# Designing a minibinder against a WKF domain-containing protein

Our target is a WKF domain-containing protein from Delphacidae.

Target sequence: MKKSKGRKKKSKNNPTNTREDNDDHIKYLEAWKTDKSNWKFEKVKQMRLLTGMFDPKKLPENVFPLFVEYMKNSTGNARKTAVEKATQIIDEMEKWTSLTEEEQEKVTKPDDEKYERARTIIQTLE

Starting binder: NKRIQREIKRFIYKVDVYIVYLKRFIRKNGKGSEAAKEAKKLLKIAKKILQFLEALLAEEEAKSQ

Computed backbone of the complex, before any changes:
Amino acid sequence: MKKSKGRKKKSKNNPTNTREDNDDHIKYLEAWKTDKSNWKFEKVKQMRLLTGMFDPKKLPENVFPLFVEYMKNSTGNARKTAVEKATQIIDEMEKWTSLTEEEQEKVTKPDDEKYERARTIIQTLE
Amino acid sequence: NKRIQREIKRFIYKVDVYIVYLKRFIRKNGKGSEAAKEAKKLLKIAKKILQFLEALLAEEEAKSQ
């Protein structure tokens, strides 16, 4: 039983908090690649991928290339969303690097690993 | 040298932003417009500059290891 929120799951009906450790979204990607006859589009799993695409805990480094391949073969607004979010990260890094050294000491540098993912998304998907 | 690596990275970040804005400009102005055709030429150049900077950074990083 989790106590992190101090609330009963039934009152919120908030299932996503207990599923961060499962691999259903990764299995969705793997099935798309290797088991197409049993694969079907699932909006919830795609949204989970998009929400976690910059977080290695949610989308591991060994899986990220498969996510990019999946998005390349996608024909919906999800690809546009991925590009929009990647653009925000790229803009944030350029803004940070344009600060003076004194200003940089006061502001957290954007994460390098998230930045590299954003670059890959822009170079491949836009 | 770490300072050289940082300056190369700063230039890479600026080229990354420039590429994003060029792609958006092309999309907004339509592929057949004269403005979009010129932006496509700049995009090709920017991508070549990026490849060069990435190779230069890799060389500098290898010297530090």

Nothing here comes from a binding experiment; every structure and outcome is computed.

## Binder positions 20 and 16

We begin with V20H, on the binder's first helix, where valine rests against the target's I122. In this variant, the predicted interaction is greatly weakened, and no reliable pose emerges. Histidine is probably too bulky or too polar for this spot.

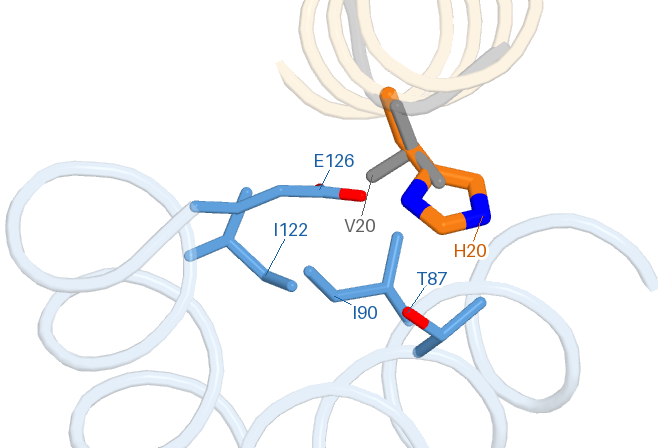
V20H overlaid on the parent's pose near T87, I90, I122 and E126, with the old side chain gray, the new one orange and target residues blue. Each close-up shows one of several predicted models, with close polar atoms joined by dashes; the text counts only contacts that most of the models share.

Next is D16L. The aspartate lies against the target's Y115 and R119, hydrogen-bonding to the first and forming a salt bridge with the second. When D16L is applied, binding should weaken sharply. The binder cannot be placed with confidence, plausibly because leucine can make neither polar interaction.

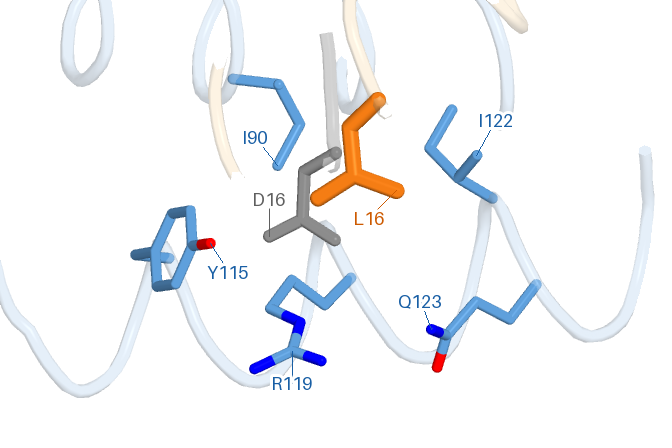
D16L beside the target's I90, Y115 and R119.

D16E keeps that aspartate's charge and adds a carbon. For this mutant, predicted binding is diminished. Glutamate still pairs with R119 but loses Y115, suggesting that reach matters as well as charge.

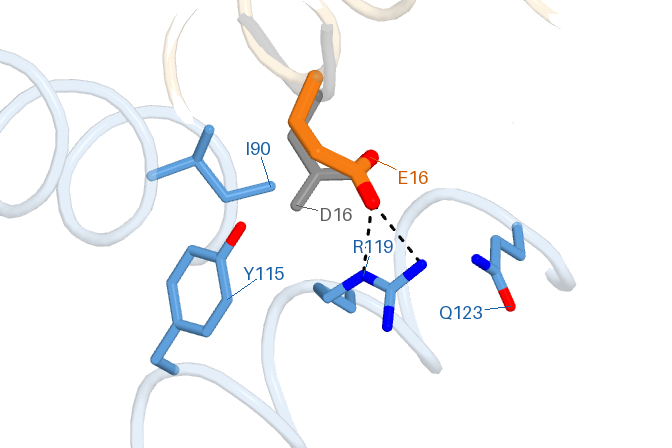
D16E beside the target's Y115 and R119.

Back at the valine touching I122, we try V20W. With tryptophan in place, the binder is predicted to fall far behind the parent. It has no convincing pose. Tryptophan and histidine share a bulky ring, so limited room is the simplest explanation.

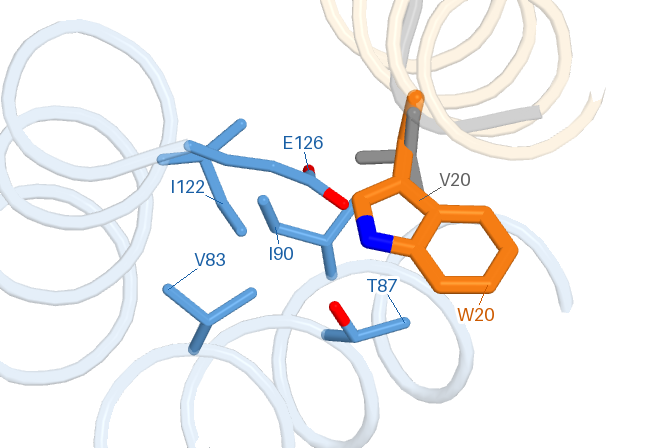
V20W overlaid on the parent's pose near the target's T87, I90 and I122.

## Around the target's T97, E101 and R119

Y13L replaces a binder tyrosine lying against the target's M93, T97 and Y115. Predicted binding after this swap is reduced. Leucine keeps those neighbors and adds E94, but contacts shift elsewhere: binder K14 and R27 lose their salt bridges, while R24 gains one with target D91. The branched side chain may seat the helix differently.

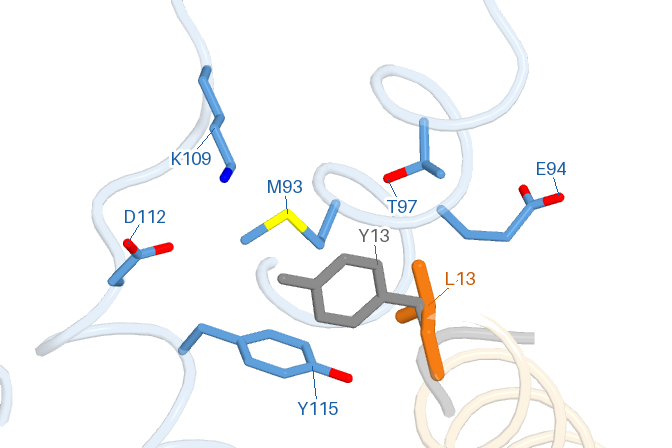
Y13L among the target's M93, E94, T97 and Y115.

On the binder's second helix, L50S changes a leucine that only grazes the target's R119 and Q123. In this variant, the modelled interaction is essentially preserved, and we keep the parent. Serine hydrogen-bonds to R119, perhaps gaining little because water offers similar bonds.

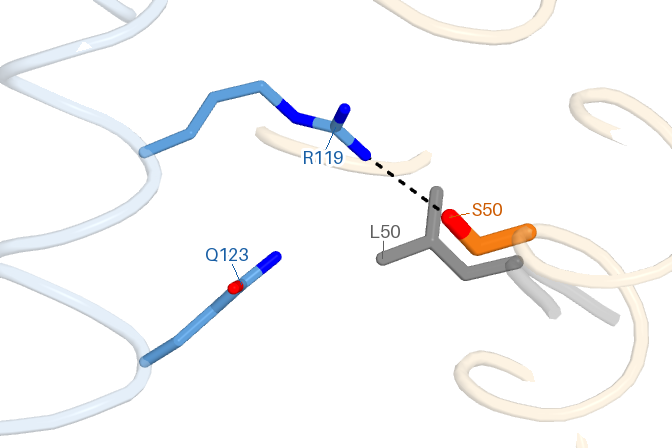
L50S near the target's R119 and Q123.

Returning to the first helix, R10L replaces an arginine resting on the target's T97. With this swap, binding should weaken. Leucine touches T97 too, so the contacts don't explain the loss.

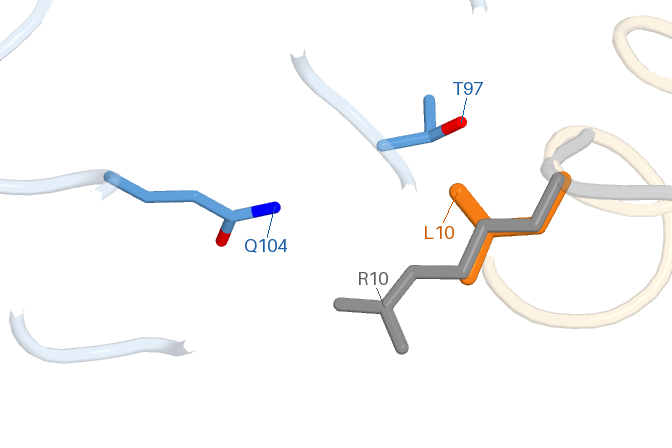
R10L near the target's T97 and Q104.

R3T alters an arginine near the binder's N-terminus that brushes the target's E101. For this mutant, predicted binding is about the same. Threonine makes no lasting contact, suggesting that the arginine contributes little.

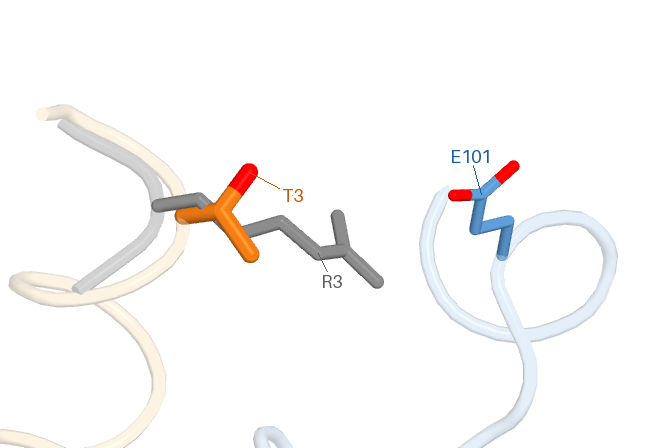
R3T near the target's E101.

Now D16A trims the aspartate that bonds to the target's Y115 and R119. With alanine in place, the binder is expected to do far worse than the parent. No dependable pose is found. Since a small replacement fares as badly as leucine, the missing carboxylate is the likely cause.

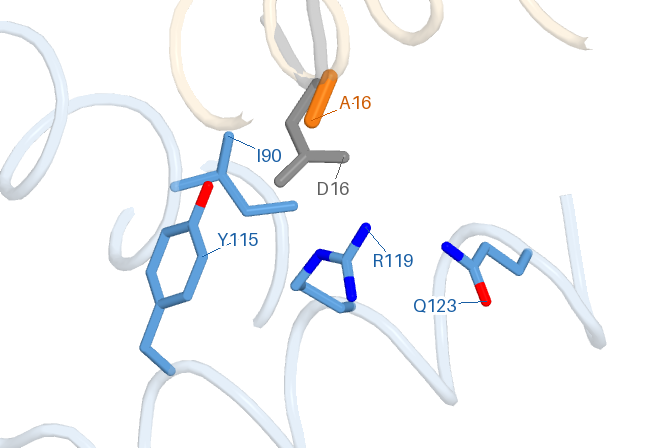
D16A overlaid on the parent's pose near the target's Y115 and R119.

R3F puts an aromatic ring where arginine skims the target's E101. Predicted binding afterward is essentially unchanged. Like threonine, phenylalanine finds no steady partner, so this position seems to lie outside the working interface.

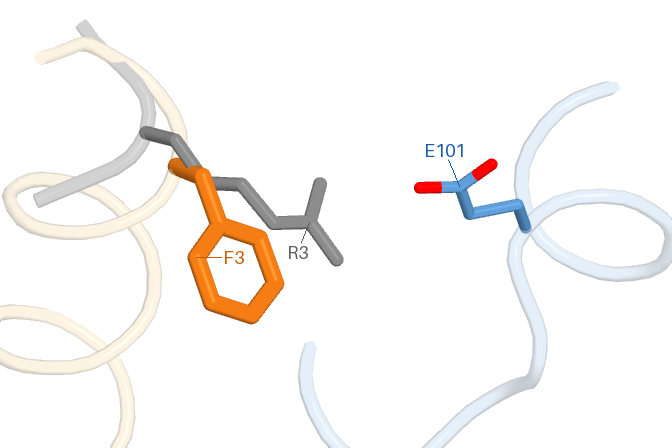
R3F near the target's E101.

## Along the binder's first helix

Our parent is still the starting design. V17A shortens a binder valine that presses against the target's I90 and E94. In this variant, the predicted interaction is greatly strengthened, and it becomes the new parent. Alanine touches only E94, while binder K14 gains contact with target T97. Why would less side chain help? Alanine favors helices more than valine does, and its small size may let the surfaces settle together.

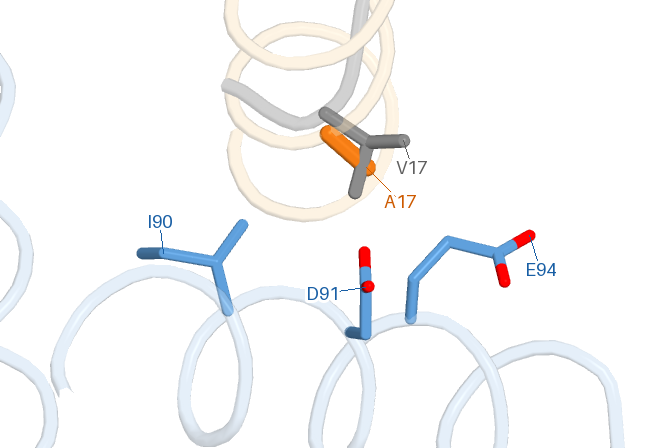
V17A facing the target's I90, D91 and E94.

Y13F removes the hydroxyl from the binder's tyrosine, which in this parent hydrogen-bonds to the target's K109 and lies against M93, T97 and Y115. When it is applied, binding should weaken. The ring keeps its packing but the hydrogen bond disappears, pointing to a role for the polar tip.

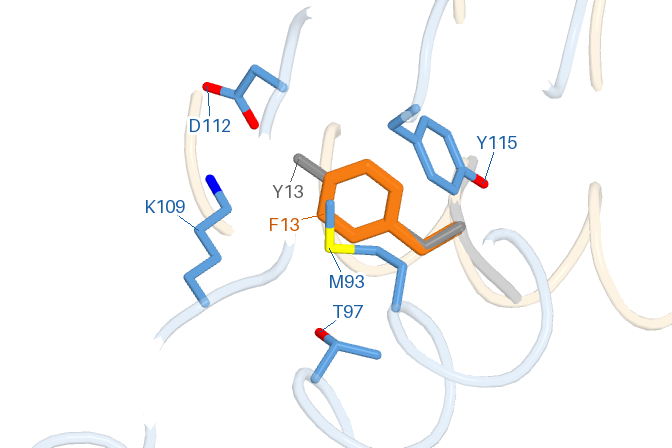
Y13F among the target's M93, T97, K109 and Y115.

R27K swaps a binder arginine that forms a salt bridge with the target's E126. For this mutant, predicted binding holds roughly level, and the parent stays. Lysine makes no persistent contact, so that bridge appears dispensable.

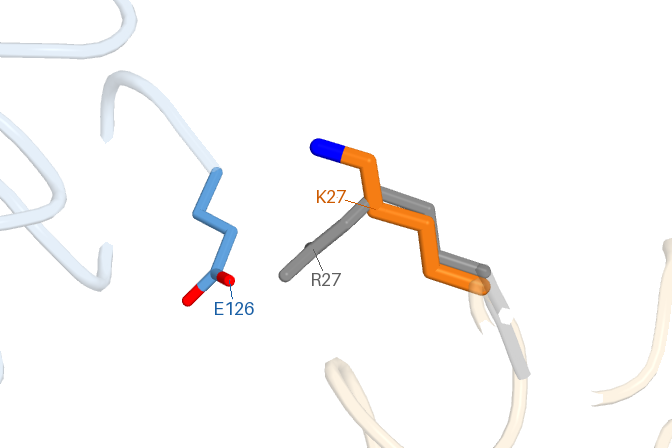
R27K near the target's E126.

K14T replaces a lysine that pairs with the target's E94, rests on T97 and hydrogen-bonds to S98. With threonine in place, the binder is predicted to underperform the parent. Only a glancing contact with T97 remains; threonine presumably lacks the reach and charge to do the same job.

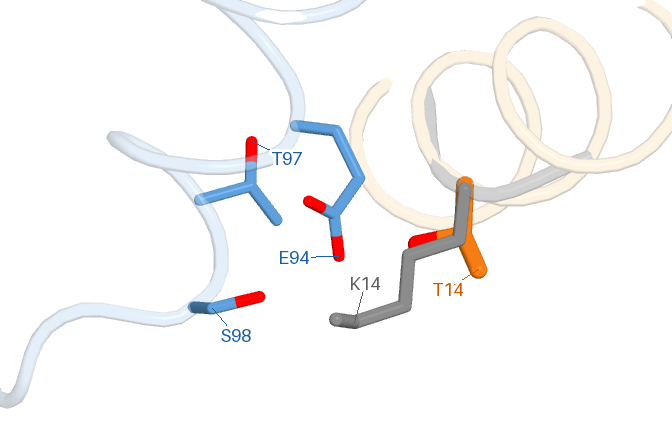
K14T facing the target's E94, T97 and S98.

I12E puts a charge where the binder's isoleucine lightly touches the target's Y115 and R119. Predicted binding after this swap is reduced. Glutamate merely grazes Y115, forming no bridge with R119. Binder K9 now pairs with target E116 but also approaches the positive R119, and that repulsion may contribute.

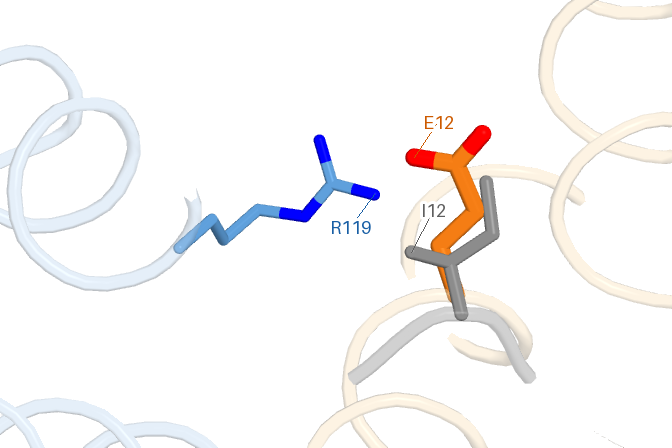
I12E near the target's R119.

## The target's I122 and E126

K23Y changes a binder lysine that lies against the target's E126 and hydrogen-bonds to the backbone of I122 and E126. In this variant, the predicted interaction is strengthened, so we carry it forward with V17A. Tyrosine gives up the hydrogen bonds and packs against both residues. Covering the nonpolar I122 with a broad ring probably more than repays the loss.

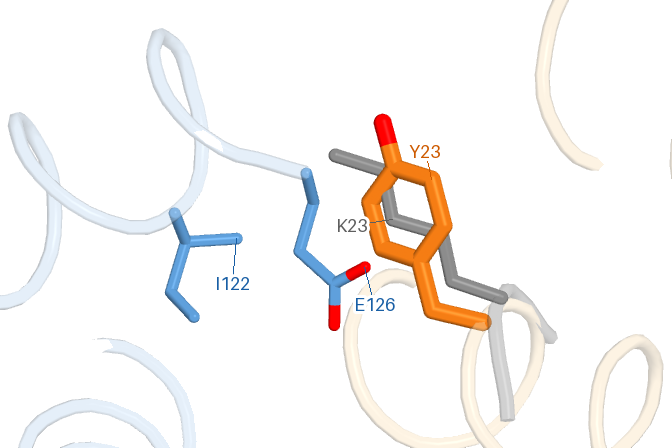
K23Y beside the target's I122 and E126.

## Binder positions 13 and 10

Y13R replaces the tyrosine that contacts the target's M93, T97 and Y115 and bonds to K109. When it is applied, binding should stay about level, and we retain tyrosine. Arginine keeps the packing and hydrogen-bonds to T97, though it sits near the like-charged K109. A long side chain with a polar tip may be what this position needs, since leucine and phenylalanine both lack that tip.

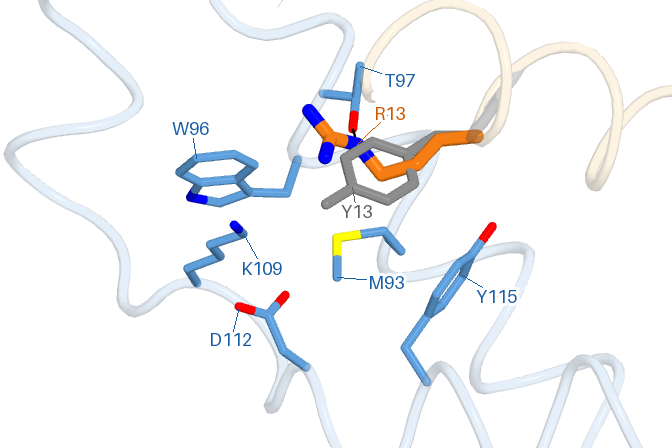
Y13R among the target's M93, T97, K109 and Y115.

R10D reverses the charge of a binder arginine that now only brushes the target's T97. For this mutant, predicted binding is roughly preserved, and the parent stands. Aspartate hydrogen-bonds to T97, while binder K14 loses its bonds to target E94 and S98, possibly an even trade. Together with R10L, this hints that polarity matters more here than the sign of the charge.

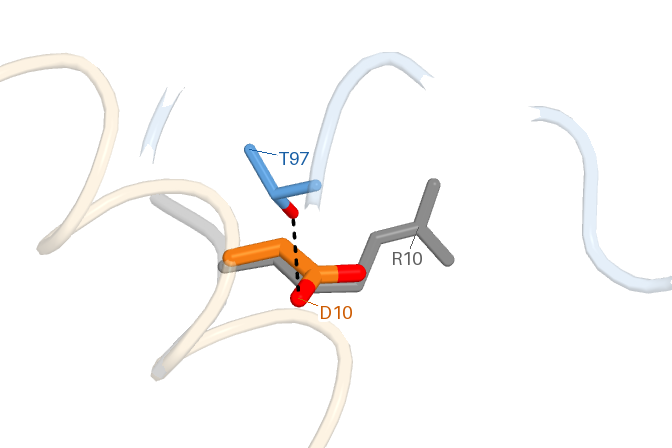
R10D near the target's T97.

We revisit Y13F on the parent carrying K23Y, where tyrosine still touches the target's M93, T97 and Y115 and bonds to K109. With phenylalanine in place, the binder is predicted to fall far below the parent. No trustworthy pose emerges. The missing hydroxyl is again the likely cause, though the contacts don't explain why it costs more here.

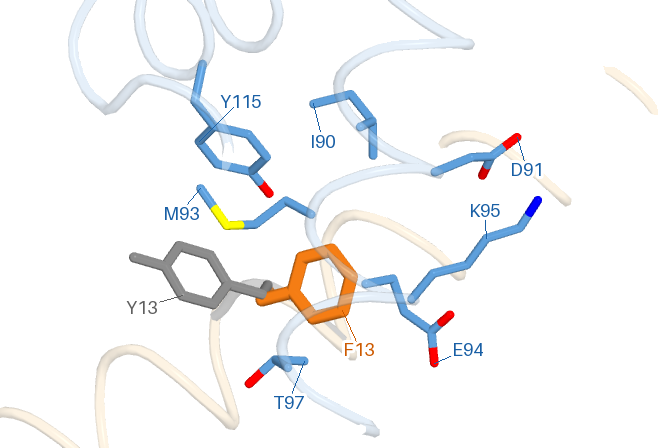
Y13F overlaid on the parent's pose near the target's M93, T97 and Y115.

## What the target favors

The best design is V17A+K23Y, predicted to bind far better than the start, with a confidently modelled interface.

Its sequence: NKRIQREIKRFIYKVDAYIVYLYRFIRKNGKGSEAAKEAKKLLKIAKKILQFLEALLAEEEAKSQ

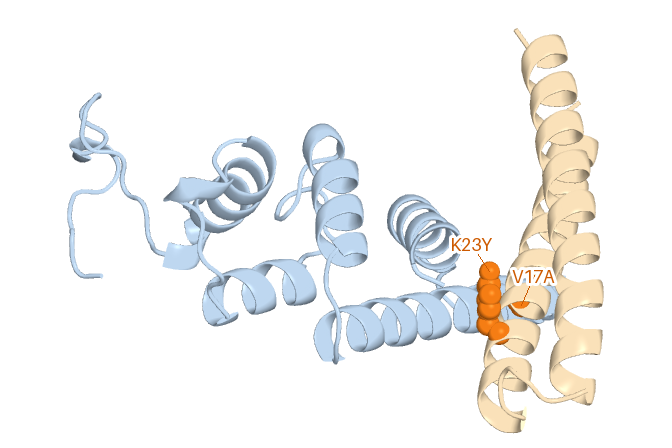
The final complex, with the target pale blue, the binder pale orange and the changed side chains as orange spheres.

The predictions favor an interface carried mainly by the binder's first helix. Position 16 wants aspartate, which engages both Y115 and R119 on the target. Position 13 wants packing against M93, T97 and Y115 along with a polar tip, supplied by tyrosine or arginine. At 14, lysine's reach and charge suit the target's E94 and S98.

Small side chains are favored in the middle: alanine at 17, against target E94, and valine at 20, against T87, I90 and I122. Beyond them, tyrosine at 23 covers I122 and E126. Binder R24 and E54 form salt bridges with target D91 and R119, though neither is tested by a swap. Positions 3, 27 and 50 tolerate the changes tried.

The predictions argue against bulky rings at 20, losing or lengthening the aspartate at 16, purely nonpolar side chains at 10 or 13, threonine at 14 and glutamate at 12.